Q: A glutamate sits on a helix of the bacterial CRISPR-associated endoribonuclease Cas2, with an arginine about a turn away on either side. How does this nanobody meet it?

The target is: MTTHSKRVWLVCYDIANDKRLRKVYKLCRGYGEHLQYSVFRCVLSDLRLAEMKARLLDVVDERQDQVMFAFLGTSDADRAWRIDTIGIPFDDPERVVRVV

The starting nanobody is: QVQLQESGGGLVQAGGSLRLSCAASGSSIGGSSMGWYRQAPGKQRELVAAILSGRRLYYANSVKGRFTISRDNAANTVYLQMNSLKPEDTAVYYCNVLKFDPLGEDYEYWGQGTQVTVSS

A: Every structure and outcome here is a model's prediction, not a measurement. Numbering runs sequentially along each chain, with no antibody scheme.

That glutamate, E51, accepts hydrogen bonds from binder S33 in CDR1 and S53 in CDR2. Binder L52 rests against target A50 and E51, and binder R56 forms a salt bridge with target D58. In CDR3, L98 lies against target L47 and R48, while D106 pairs with that arginine. The framework also contributes, with Y37, Q44 and W110 hydrogen bonding to the target's L47 backbone, R7 and H4, respectively. Each variant is compared with the reference, the best design so far, initially this one.

Q: What happens with L52->I and L98->Y together?

A: The variant is far less likely to bind, by the model. Both leucines originally lie against the target helix, but no reliable arrangement emerges with their replacements. Isoleucine branches closer to the backbone and tyrosine is much larger, so either could spoil the fit.

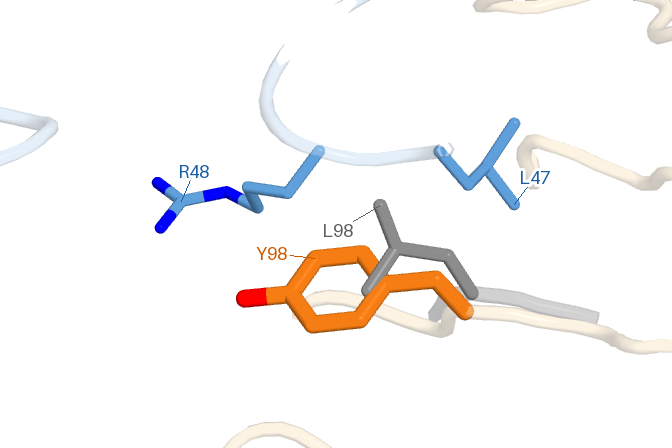
Binder L98->Y is overlaid on the reference pose, with the old side chain gray, the new one orange, and target L47 and R48 blue. The close-ups each come from a single predicted structure, whose polar contacts are dashed; the discussion ignores those that don't recur across predictions.

Q: And G35->Y with L52->V?

A: The model makes binding much less likely. Binder G35, in CDR1, only grazes target L47, and the variant cannot be placed with confidence. A tyrosine may need room that is not there, while valine may fall short of target A50 and E51. The pair does not separate these possibilities.

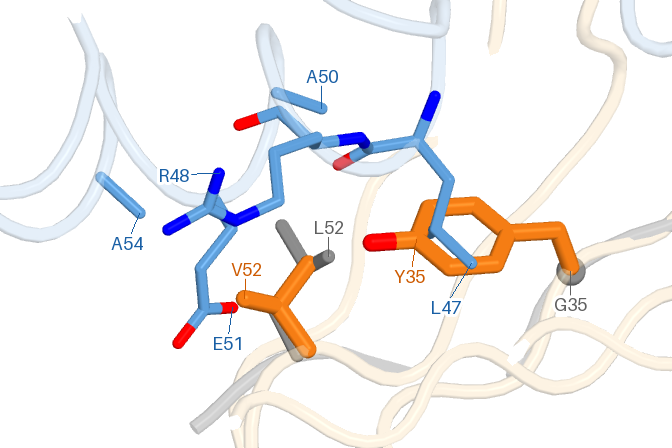
Binder L52->V and G35->Y are overlaid on the reference pose near target L47, A50 and E51.

Q: What does G54->N do?

A: This variant is more likely to bind, by the model, and becomes the reference. The CDR2 glycine has no lasting contact with the target. Asparagine settles against target A54 and hydrogen bonds to its backbone and to target D58, while binder R56 gains contact with target L57. The short amide, able to both donate and accept hydrogen bonds, seems to extend the interface along the helix.

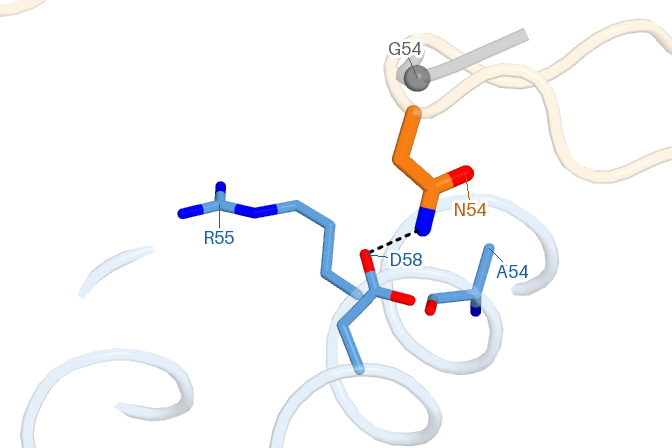
Binder G54->N appears with target A54, R55 and D58.

Q: How about G35->D with L98->P?

A: Binding is predicted to be far less likely. The model finds no dependable pose, so the new contacts are unknown. Aspartate could bring a charge next to the nonpolar target L47. Proline could sacrifice the leucine's contact with target L47 and R48, as well as constraining the backbone at the base of CDR3.

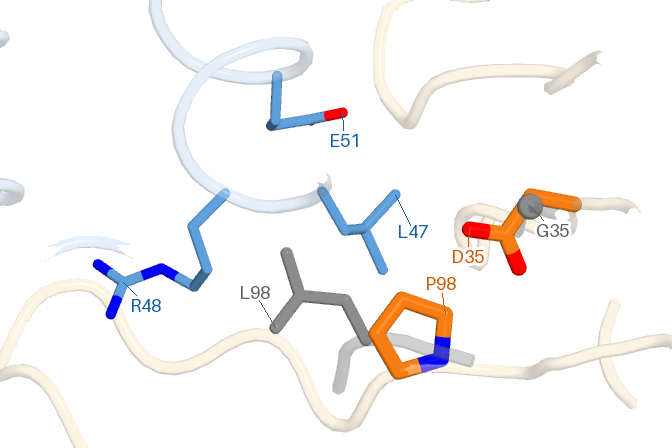
Binder L98->P and G35->D are shown with target L47, R48 and E51.

Q: What about L52->H alone?

A: By the model, it is much less likely to bind. Histidine meets the same target residues as leucine does in the reference: A50, E51 and A54. However, binder S53 loses its hydrogen bond to E51, although binder R56 gains one to the backbone of target L57. The flat, polar ring may shift how CDR2 sits around the glutamate.

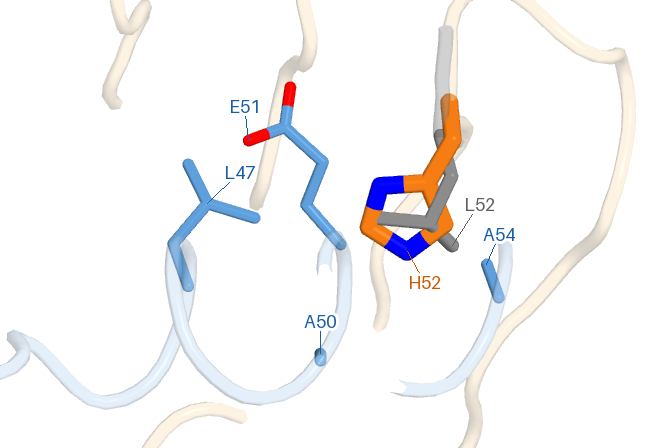
Binder L52->H is drawn beside target A50, E51 and A54.

Q: How does D106->E fare?

A: It is about as likely to bind, by the model, so the reference keeps D106. Either acid in this CDR3 position lies against target R48 and forms a salt bridge with it. The flexible arginine presumably accommodates the extra length.

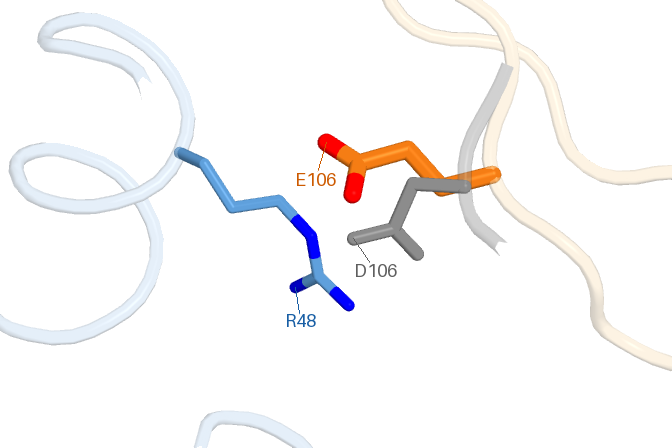
Binder D106->E is shown with target R48.

Q: And F100->Y with D106->P?

A: The model finds this variant more likely to bind, and both mutations join N54 in the reference. In CDR3, F100 simply rests against target R48 and E51. Tyrosine, with its added hydroxyl, hydrogen bonds to both and still lies against E51. Proline gives up the salt bridge to R48 but stays in contact with it. The new bonds may help, as may a stiffer loop, but neither mutation can take the credit alone.

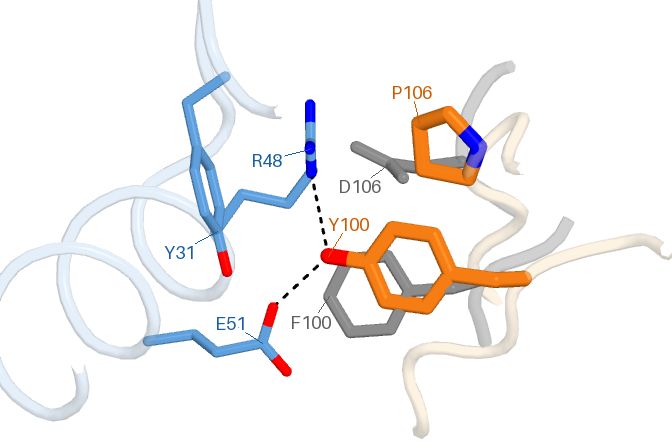
Binder F100->Y and D106->P appear with target Y31, R48 and E51.

Q: What comes of S53->K with Y100->W?

A: Binding becomes less likely, by the model. Lysine touches target E51 without the serine's hydrogen bond and brings a positive charge close to target R55. Tryptophan keeps a hydrogen bond to E51 and reaches target Y31, but loses the bond to target R48. Elsewhere, binder L98 gains contact with E51 and binder W110 leaves target H4. Repulsion and lost hydrogen bonds could both contribute.

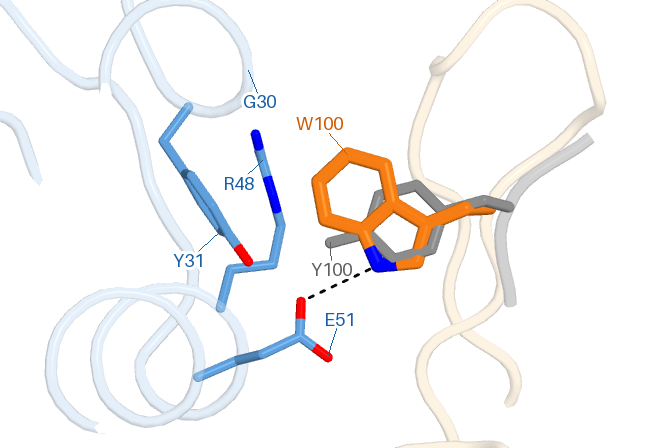
Binder Y100->W is drawn with target Y31, R48 and E51.

Q: What does E108->K do?

A: This variant is predicted to be less likely to bind. The CDR3 glutamate hydrogen bonds to target S45, whereas lysine only brushes it. In the framework, binder L47 loses its backbone hydrogen bond to target D46, and W110 loses contact with target H4. A hydrogen bond acceptor here may help seat this edge of the interface.

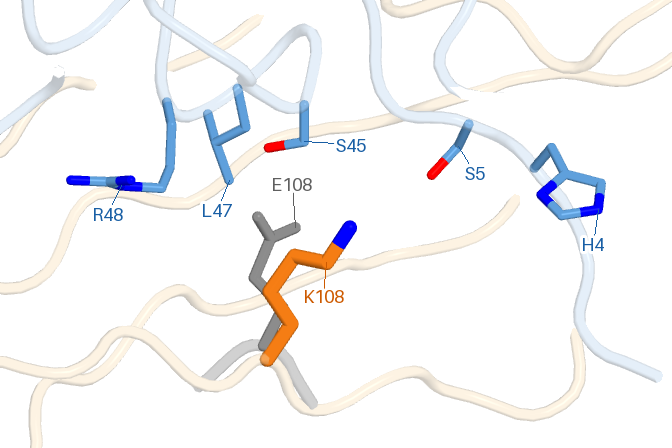
Binder E108->K is shown near target H4, S45 and R48.

Q: And M34->Y?

A: The model sees essentially no change in the likelihood of binding, and M34 stays. Either residue in this CDR1 position makes only glancing contact with target L47, which suggests that the side chain has little part in the interface.

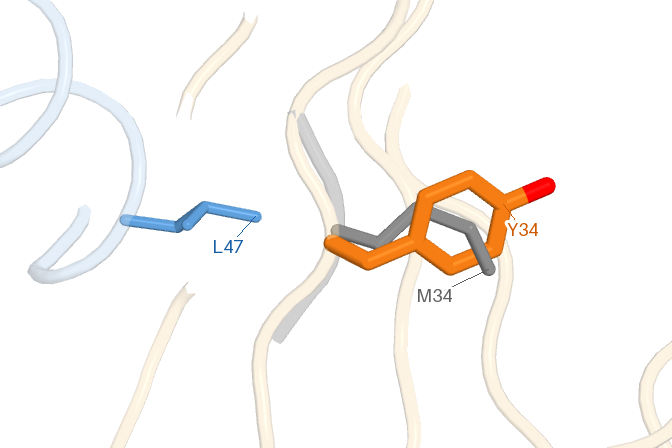
Binder M34->Y appears with target L47.

Q: How about L52->W with S53->A?

A: The variant is far less likely to bind, by the model. Tryptophan retains contact with target A50 and E51 but not A54, and alanine lacks the hydroxyl that bonds to E51. Binder S33 also loses its contacts with target L47 and E51, and binder N54 its bond to the A54 backbone. The bulky ring may displace the loops, though the missing hydroxyl could matter too.

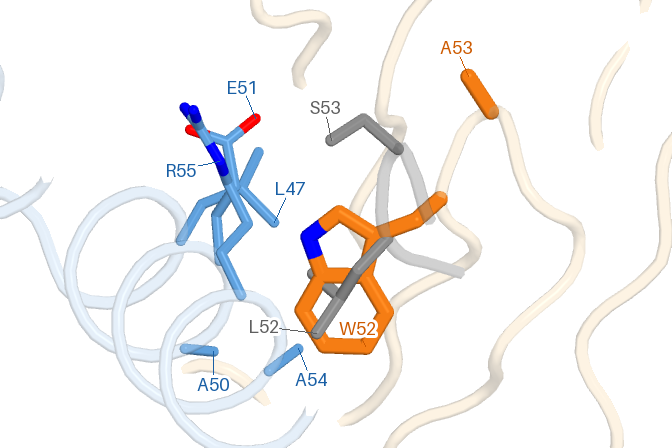
Binder L52->W and S53->A are drawn with target L47, A50, E51 and A54.

Q: What happens with L98->I?

A: Binding is predicted to be about equally likely, so the reference keeps leucine. Isoleucine covers target L47 and R48 just as leucine does. Binder S33 gains some packing against target E51, while binder L47 loses its backbone bond to target D46. A nonpolar side chain of the same size appears to be tolerated.

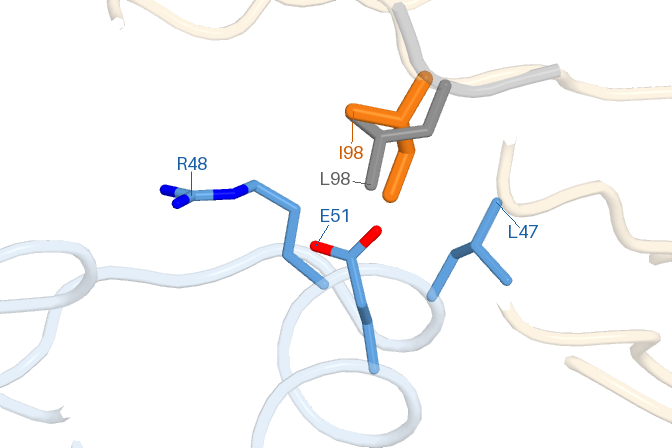
Binder L98->I is shown beside target L47, R48 and E51.

Q: And L98->W with Y100->W?

A: By the model, that pair makes binding much less likely. Binder W98 still lies against target L47 and R48. W100, however, only skims target Y31, E51 and R55, and the tyrosine's hydrogen bonds to R48 and E51 are gone. Since W100 does bond to E51 in the earlier variant with leucine at 98, the large rings may be crowding each other.

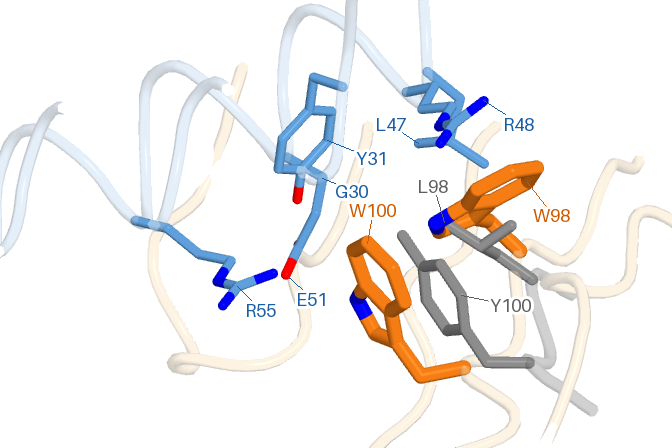
Binder L98->W and Y100->W appear with target Y31, L47, R48, E51 and R55.

Q: What about S33->D with S53->D?

A: The model rates this variant less likely to bind. Both serines hydrogen bond to target E51, whereas both aspartates put negative charge beside it. Binder D53 gains a salt bridge with target R55 and D33 stays against target L47, but binder N54 loses its packing against target A54. Repulsion from E51 plausibly outweighs the new bridge.

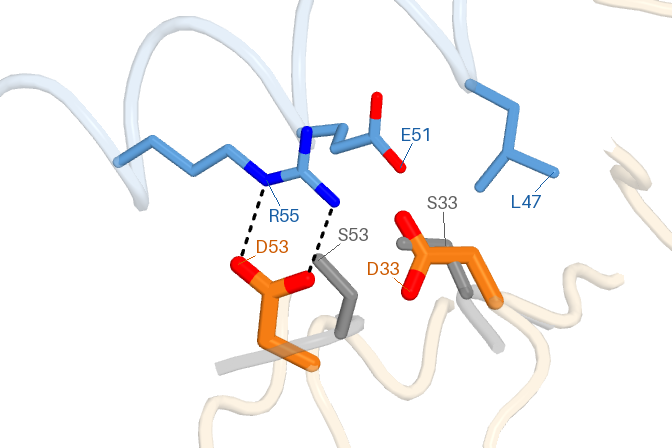
Binder S33->D and S53->D are shown with target L47, E51 and R55.

Q: How does S33->E with Y100->F fare?

A: It is far less likely to bind, by the model, which settles on no trustworthy pose. Judging from the reference, glutamate would replace a hydrogen bond to target E51 with a larger group of like charge. Phenylalanine would also remove the hydroxyl available to target R48 and E51.

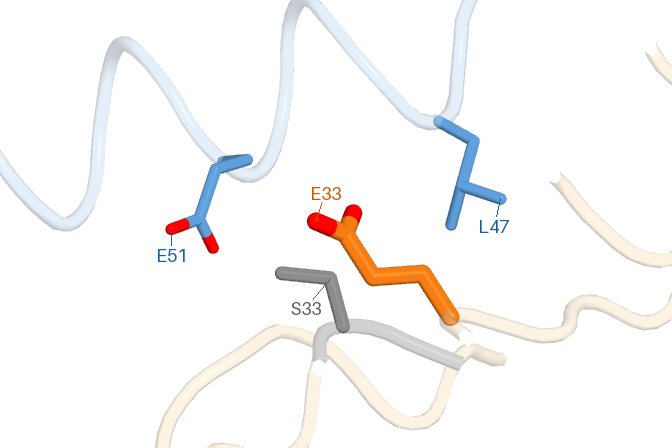
Binder S33->E is drawn with target L47 and E51.

Q: And S33->K alone?

A: Binding is much less likely in the model's view. Lysine forms a salt bridge with target E51, but it also approaches the positive target R55 and gives up the serine's contact with target L47. Binder S53 loses its bond to E51, and binder N54 loses both its packing and its bond with target A54. The long side chain apparently gains its charge pair at the expense of CDR2's fit.

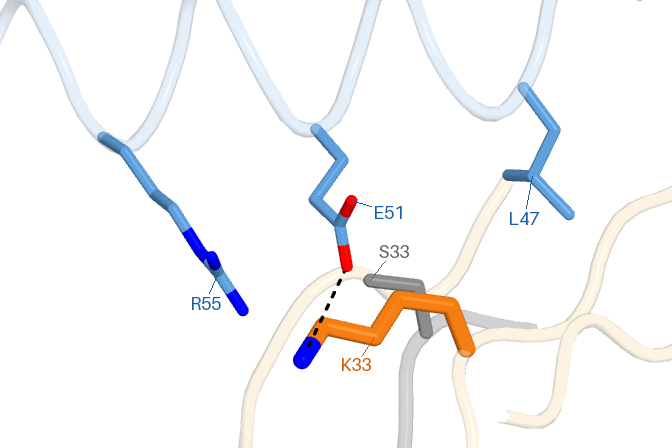
Binder S33->K appears beside target L47, E51 and R55.

Q: What comes of S53->D with Y100->F?

A: This variant is less likely to bind, by the model. Aspartate again trades a hydrogen bond to target E51 for a salt bridge with target R55, while sitting close to the glutamate's charge. Phenylalanine makes only faint contact with target R48 and E51, where tyrosine forms hydrogen bonds. Either mutation could account for the decline.

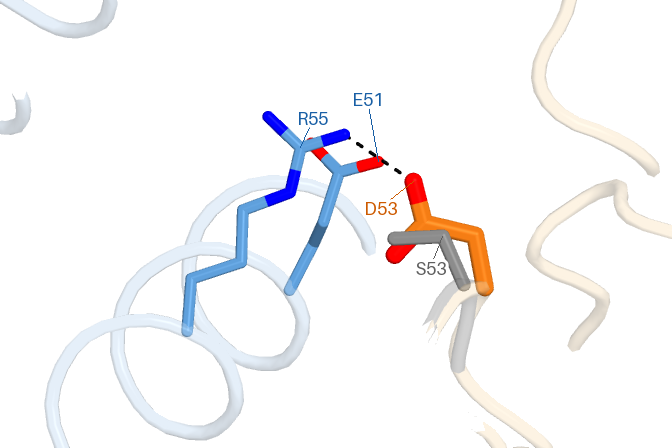
Binder S53->D is shown with target E51 and R55.

Q: What does L98->R do?

A: The model makes it far less likely to bind. Leucine lies against target L47 and R48, but with arginine no convincing complex emerges. A long, positively charged side chain probably suits neither the nonpolar leucine nor the target's own arginine.

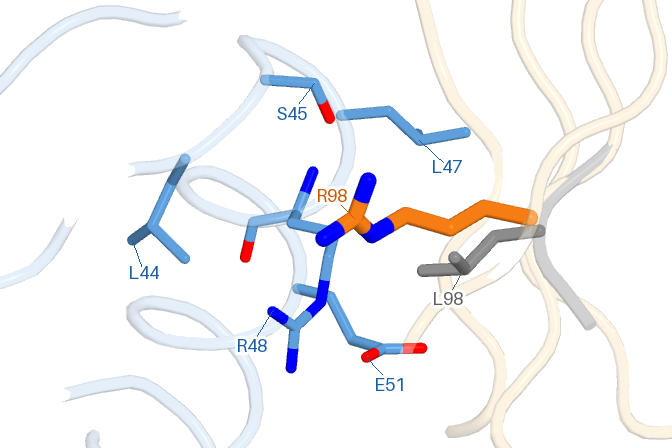
Binder L98->R is overlaid on the reference pose near target S45, L47, R48 and E51.

Q: Which design comes out best overall?

A: The reference carrying G54->N, F100->Y and D106->P, which by the model is far more likely to bind than the start and has a confidently predicted interface.

Its sequence is: QVQLQESGGGLVQAGGSLRLSCAASGSSIGGSSMGWYRQAPGKQRELVAAILSNRRLYYANSVKGRFTISRDNAANTVYLQMNSLKPEDTAVYYCNVLKYDPLGEPYEYWGQGTQVTVSS

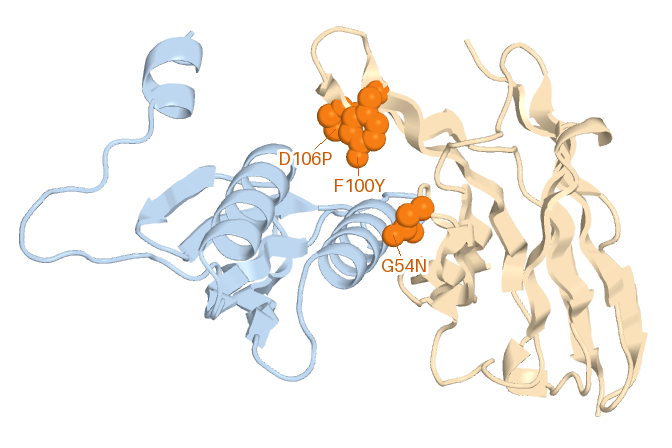
The whole final complex shows the target in pale blue and the binder in pale orange, with side chains that differ from the start as orange spheres.

Q: So what does this target want from a binder?

A: The predictions favor neutral hydrogen bond donors around target E51: small serines at binder positions 33 and 53, and a tyrosine at 100 that also reaches target R48. Every variant with a charge at 33 or 53 fares worse, perhaps because target E51 and R55 lie so close that either sign meets a like charge.

They also favor medium-sized aliphatic side chains against the helix, with leucine at binder 52 and leucine or isoleucine at 98. At one edge, binder N54 and R56 engage target A54, L57 and D58. At the other, binder E108 bonds to target S45, alongside framework contacts from Y37, Q44, L47 and W110. A salt bridge from binder 106 appears dispensable, at least when proline comes with Y100.

The changes to avoid are histidine at 52, arginine at 98, and lysine at 33 or 108. Large rings at 52 or 98, tryptophan at 100 and replacements for G35 also look unfavorable, though that evidence comes only from paired mutations. Overall, the predictions favor adding hydrogen bonds while preserving those already surrounding the target's E51.